Researcher: The target is an HPF/RaiA family ribosome-associated protein from Gimesia: MMKEYKFELVASPKDCSSRAREFIETQWMNAVERVEDWIKAVSISLTDLNGPRGGLGKRCCIVVHSRTGSPIIVKETHEKATIAFRNAIKRTAHSLKRKVARKREYKRKRYLFDIDE

The starting design is a 92-residue minibinder: SPLPSGAVAGHVMIQVLDGQVWIYIDGDDDVQYRRVTRDNIDEALRRVRRALPEASREQLARVLRTLRRALEEARRNPDLFTTLPIPIRRPQ

The two are predicted to dock like this:
Amino acid sequence: MMKEYKFELVASPKDCSSRAREFIETQWMNAVERVEDWIKAVSISLTDLNGPRGGLGKRCCIVVHSRTGSPIIVKETHEKATIAFRNAIKRTAHSLKRKVARKREYKRKRYLFDIDE
Amino acid sequence: SPLPSGAVAGHVMIQVLDGQVWIYIDGDDDVQYRRVTRDNIDEALRRVRRALPEASREQLARVLRTLRRALEEARRNPDLFTTLPIPIRRPQ
Repeated sequence: MMKEYKFELVASPKDCSSRAREFIETQWMNAVERVEDWIKAVSISLTDLNGPRGGLGKRCCIVVHSRTGSPIIVKETHEKATIAFRNAIKRTAHSLKRKVARKREYKRKRYLFDIDE
Repeated sequence: SPLPSGAVAGHVMIQVLDGQVWIYIDGDDDVQYRRVTRDNIDEALRRVRRALPEASREQLARVLRTLRRALEEARRNPDLFTTLPIPIRRPQ
């Protein structure tokens, strides 16, 4: 799959297999399909917060650089990495879609005012 | 029976994008996403110490070296996009 924006998945091979990488990329691409033109760059990181005893959690952090405005940054922690990244993707896609919807609404209103002349 | 502390307190994330270097701490309640330049690199390190007081002198030196390298790589390659995590562990 070819992306129109810069994409990075930051994870050690120990924390994220090749199959898991493909799954995360597919989940992300599906979640942002309708707004991908507004993405300049995205990084998704998976990190392990566990100490020697284990069980503290996995963390997914997503940073989206859109073509306008400040970056969107989302962090989710869960015992299971799959839940952490699914939740992070969902929240990030929602925030991005809302940001894009506001920009489309403003642009449409401006166009209508210009036409009236 | 308890085990010695060794858990990751957080990660310092150093990101290069569009010829610029950014730092954020993946361990804060609040995300502090800051641009790093040669003029403010010492302040960036002070922010890391405040946010992750567990950081050792060696870990902070690694952050500084990584920031310096990132600034040079960003200058040399304006198309570079990469994120470099540096784990900060609780002292033993």

Where do they meet?

Modeller: Mainly across the target's strands and the loop around its L49. Binder strands 1 to 3 cover a face bearing target T47, R59, V63, H65, I73 and K75, while binder strand 4 and the loop before it run alongside target K6 to V10. Every structure and outcome here is a computed prediction, with no lab measurement behind it.

Researcher: What does F81Y do, in the loop before strand 4?

Modeller: It scores below the starting design. Binder F81 nestles among target K6, F7, E8, A41, V42 and S43. Tyrosine hydrogen-bonds to the backbone of V42 and S43 but stops packing against F7 and S43, and binder D28, V31 and Y33 lose contacts too. Accommodating the hydroxyl may cost more than its bonds return.

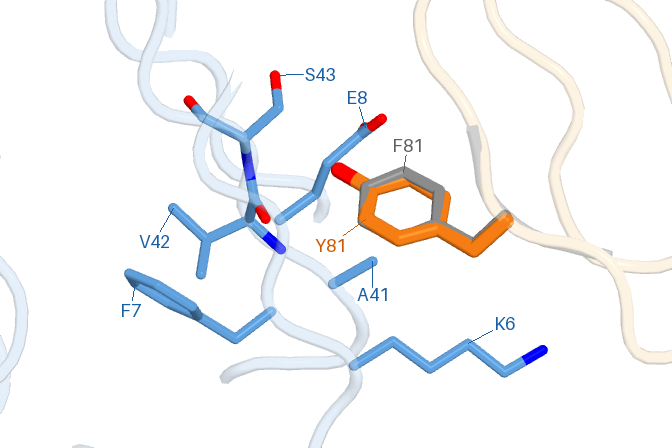
F81Y near target K6–E8 and A41–S43, with the old side chain gray, the new one orange and target residues blue. These views use one predicted model apiece and draw its polar contacts as dashes; the discussion ignores those that don't recur across predictions.

Researcher: And M13Q, on strand 1?

Modeller: It is predicted to be harmless, with no real gain. Methionine only grazes target S45, whereas glutamine's amide hydrogen-bonds to it. That bond may simply replace one with water. The starting design remains the current lead.

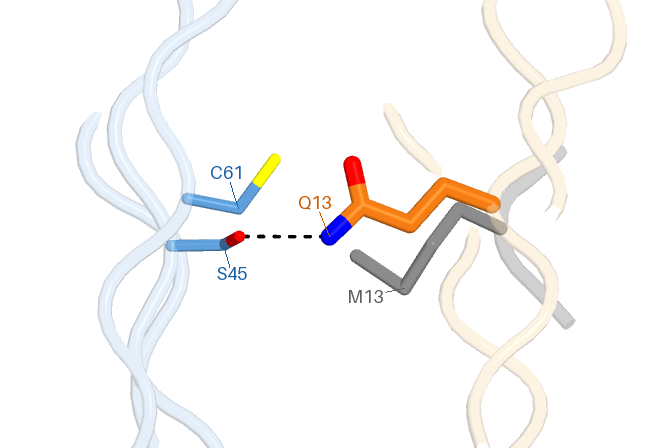
M13Q with target S45 and C61.

Researcher: How does W22K fare, on strand 2?

Modeller: Computed binding goes up, and this candidate becomes the current lead. Tryptophan has no consistent target contact, and lysine merely brushes target H65. Nearby, binder M13 now packs against target C61, and binder Y24 engages target H65 and I73, although binder D28 and Y33 lose contacts. Removing the bulky ring may let the neighbours settle differently.

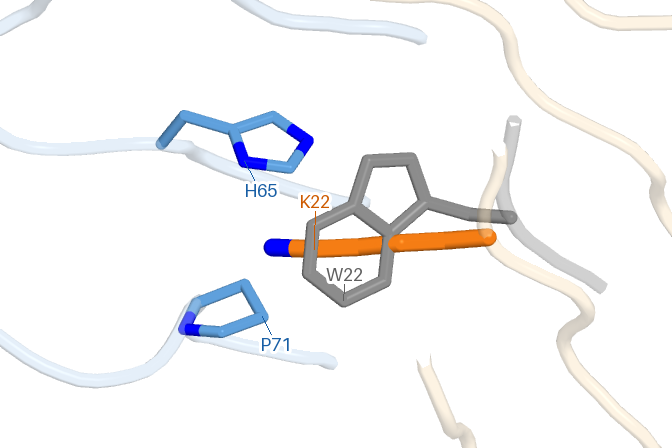
W22K with target H65 and P71.

Researcher: With K22 in place, what about the loop edit A7G?

Modeller: Predicted affinity decreases. Alanine lightly touches target L49, N50 and L56; glycine skims L49 and G51. The binder's M13 and Y24 also lose their respective links to target C61 and H65. Glycine may loosen the loop, though such faint local contacts explain little.

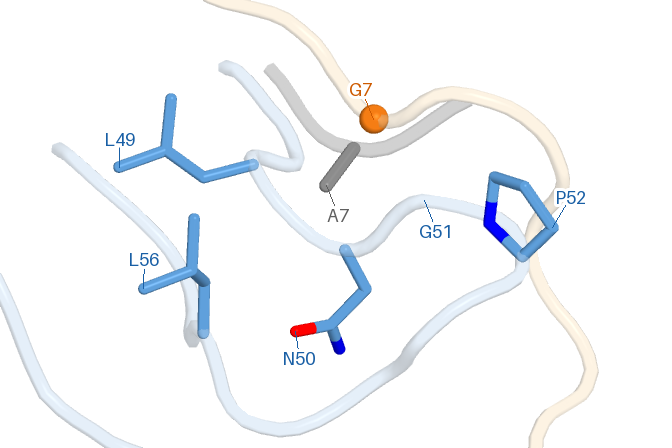
A7G with target L49–P52 and L56.

Researcher: What about D18G, just after strand 1?

Modeller: That edit is predicted to be harmful. Binder D18 forms a salt bridge with target K40, and glycine keeps no stable contact. Losing the charge pair is the likely cost.

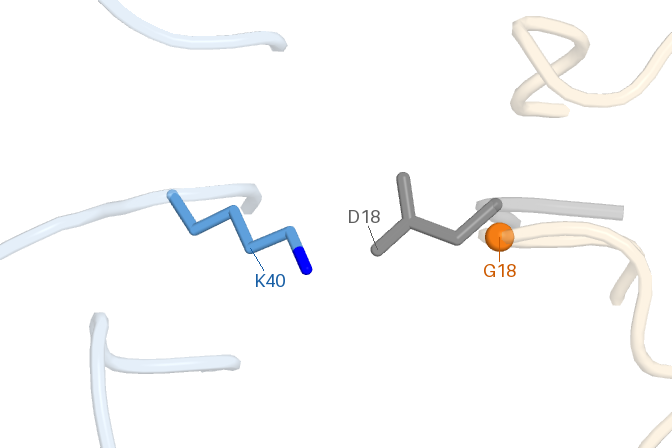
D18G with target K40.

Researcher: How does H11F compare, on strand 1?

Modeller: It is inferior to the current lead by the score. Histidine rests against target T47, while phenylalanine lies against target R59 and C61 instead. The larger ring may fit poorly beside T47.

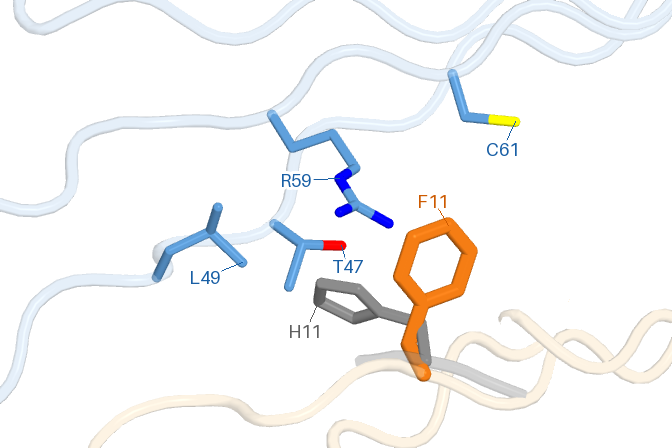
H11F with target T47, L49, R59 and C61.

Researcher: What happens with F81H?

Modeller: Computed binding goes down sharply. Phenylalanine's packing between the target's strands gives way to an uncertain placement, so no new contacts can be trusted. Histidine is smaller and more polar, which suggests aromaticity alone is insufficient here.

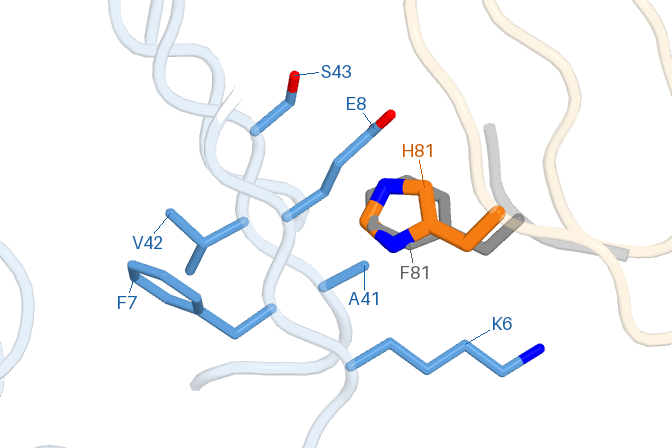
F81H with target K6–E8 and A41–S43.

Researcher: And F81N?

Modeller: It scores far below the current lead, and the prediction settles on no reliable arrangement. A short, polar amide probably cannot replace the broad nonpolar surface that phenylalanine presents around target F7 and A41.

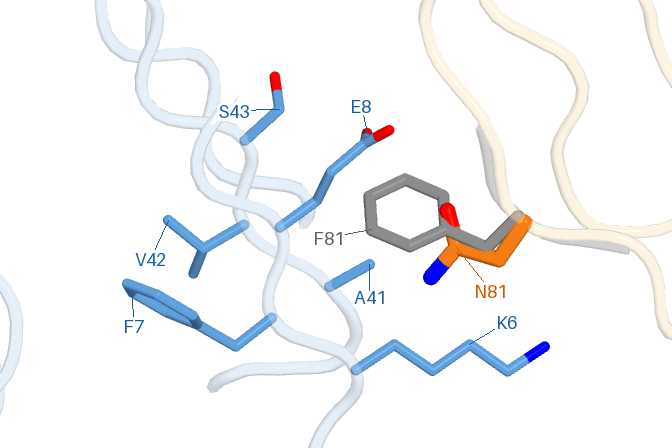
F81N laid onto the earlier design's pose, with target K6–E8 and A41–S43.

Researcher: What comes of T83R, on strand 4?

Modeller: Predicted affinity decreases steeply. Threonine hydrogen-bonds to target E8 through both backbone and side chain. Arginine could in principle pair with that glutamate, but the complex has no dependable pose. Its length may disrupt the close fit between the strands.

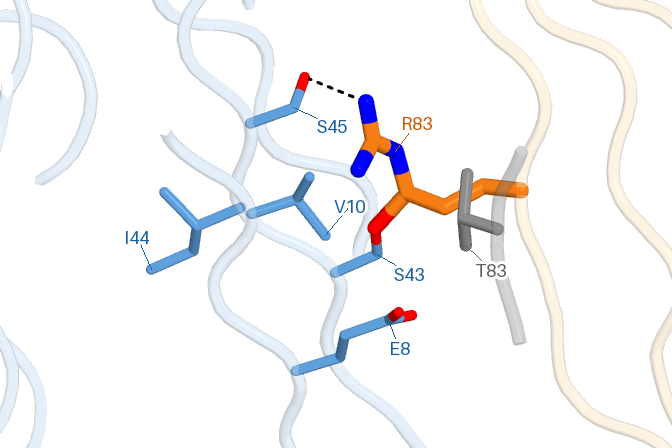
T83R with target E8, V10 and S43–S45.

Researcher: Does L17I, on strand 1, change anything?

Modeller: It scores about level with the current lead, which stays. Leucine touches target A41 and H65; isoleucine keeps only H65. Binder T83 gains a hydrogen bond to target S43 as binder Q15 loses one, and binder F81 slips off target F7. Either nonpolar shape seems acceptable.

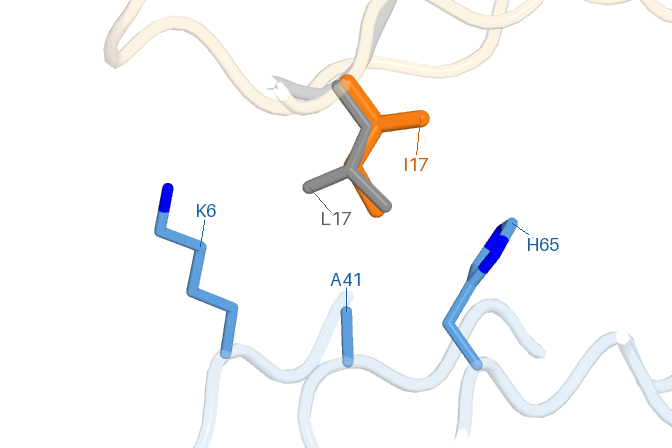
L17I with target K6, A41 and H65.

Researcher: And Q15H, on the same strand?

Modeller: It is predicted to be very harmful. Glutamine hydrogen-bonds to target S43 and H65, while histidine only skirts those two and V63. Binder Y24 also leaves target V63 and H65 for K75. The rigid ring apparently cannot reproduce the flexible amide's bonding geometry.

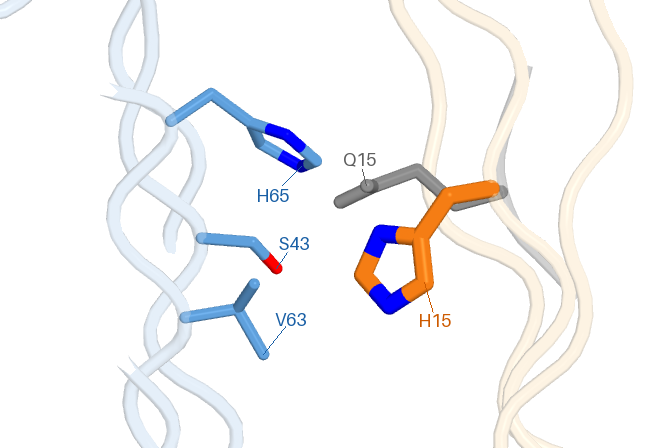
Q15H with target S43, V63 and H65.

Researcher: What is the result for F81R?

Modeller: That candidate is far inferior by the score, and how it would sit is unresolved. Arginine replaces a compact nonpolar ring with a positive charge near target K6. All four substitutes are more polar than phenylalanine, so the site seems to prefer a hydrophobic occupant.

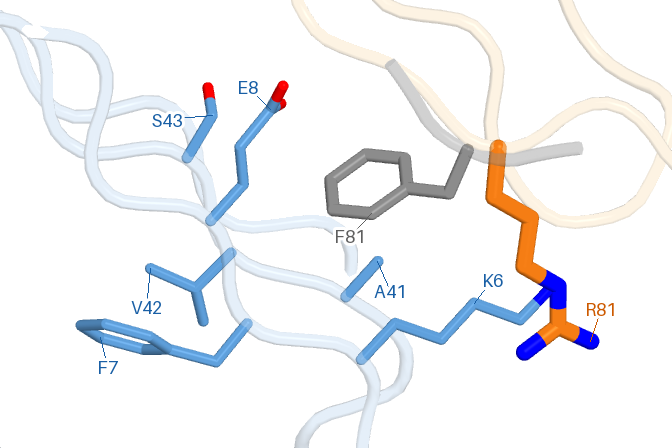
F81R laid onto the earlier design's pose, with target K6–E8 and A41–S43.

Researcher: What about T83S?

Modeller: Computed binding goes down. Serine retains both of threonine's hydrogen bonds to target E8, so those don't explain it. Farther away, binder M13 leaves target C61 and binder Y24 loses its bond to target H65. Threonine's branched shape, which serine and arginine both lack, may steady the strand.

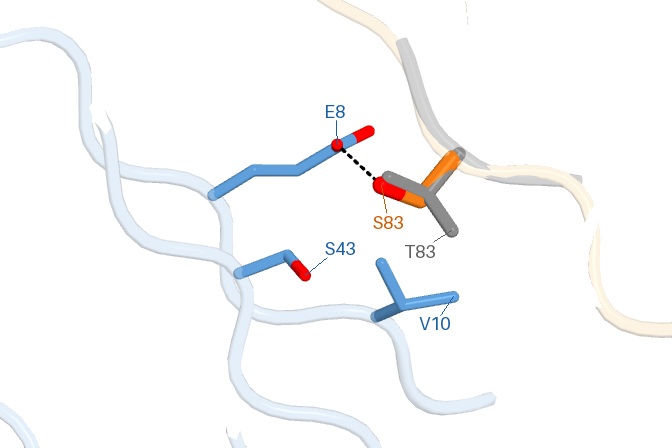
T83S with target E8, V10 and S43.

Researcher: How does D26E do, on strand 2?

Modeller: It scores below the current lead. Aspartate forms salt bridges with target R59 and K75. Glutamate loses both and instead leans on target R59 and C61, while binder M13 and Y24 shed contacts. The charge is unchanged, so the extra carbon probably misplaces it.

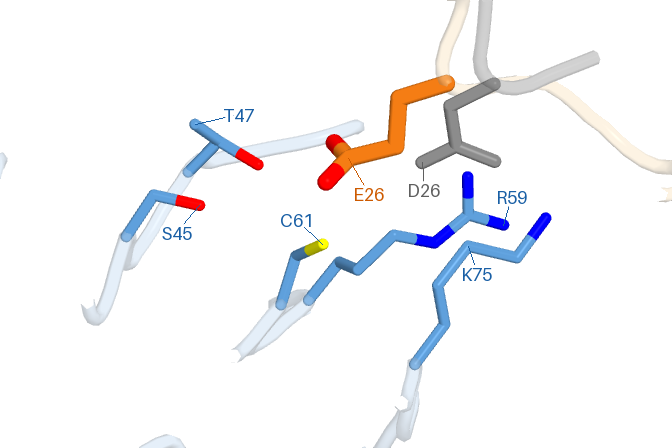
D26E with target S45, T47, R59, C61 and K75.

Researcher: And T82V, on strand 4?

Modeller: Predicted affinity is essentially unchanged, and the edit is not kept. Both side chains make only glancing contact with target E8, and a hydrogen bond to target S43 passes from binder Q15 to binder T83. The hydroxyl at 82 looks dispensable.

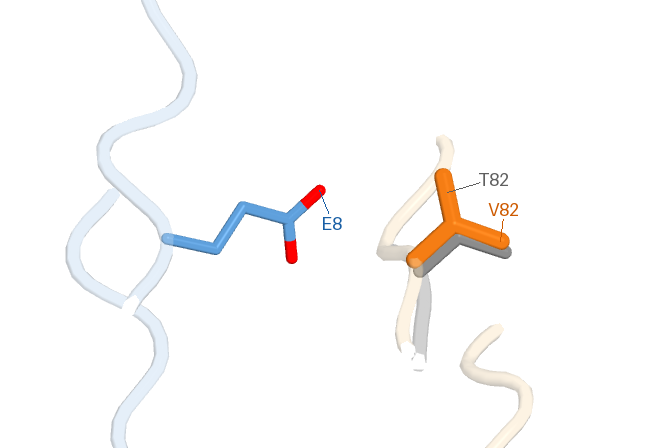
T82V with target E8.

Researcher: Along that strand, what does P85I do?

Modeller: It is predicted to be helpful and joins W22K in the current lead. Proline packs against target V10; isoleucine keeps that contact and reaches target T47 too. It plausibly buries more nonpolar surface, and its branched shape suits a strand.

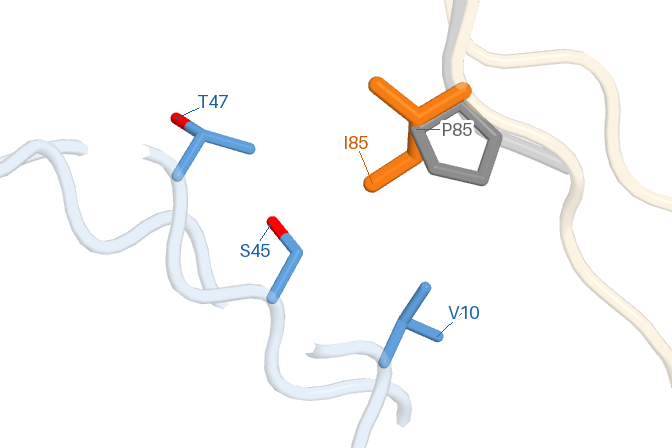
P85I with target V10, S45 and T47.

Researcher: On that background, how does H11L fare?

Modeller: Predicted affinity increases, so this edit is carried forward. Histidine both packs against and hydrogen-bonds to target T47. Leucine gives up the bond but packs against T47 and L49, and binder L3 and P4 gain contacts with target L56 and R53, respectively. Unlike phenylalanine, leucine seems shaped to stay on T47 while reaching the loop.

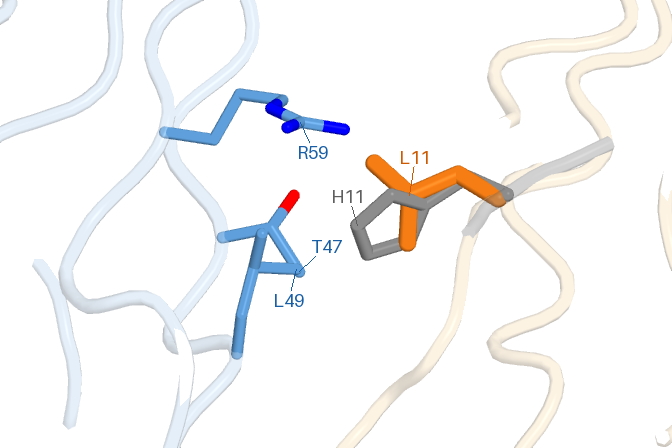
H11L with target T47, L49 and R59.

Researcher: Which design comes out best overall?

Modeller: W22K+P85I+H11L, which scores far above the start and has a confidently predicted interface. Its sequence is: SPLPSGAVAGLVMIQVLDGQVKIYIDGDDDVQYRRVTRDNIDEALRRVRRALPEASREQLARVLRTLRRALEEARRNPDLFTTLIIPIRRPQ

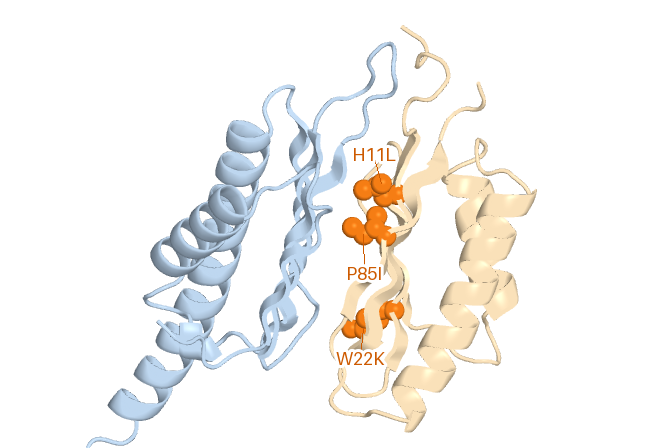
The final complex, target pale blue and binder pale orange, with side chains that differ from the start as orange spheres.

Researcher: What does this target want from a binder?

Modeller: The predictions favor phenylalanine at binder 81, between target K6–E8 and A41–S43, and threonine at 83, bonded to target E8. They favor branched nonpolar side chains around target V10, T47 and L49, supplied by binder I85 and L11.

The polar contacts appear to need the right reach: binder Q15 to target H65, binder D26 to target R59 and K75, and binder D18 to target K40. Binder Y24, V31 and Y33 cover the patch around target I73, though no edit tests them directly. Lysine is preferred to tryptophan at binder 22, while 13, 17 and 82 each tolerate the alternative tried.

The predictions argue against polar replacements at binder 81, arginine or serine at 83, histidine at 15, phenylalanine at 11, glutamate at 26, and glycine at 7 or 18. At this site, an added hydrogen bond or a conserved charge appears useful only when the side chain also fits.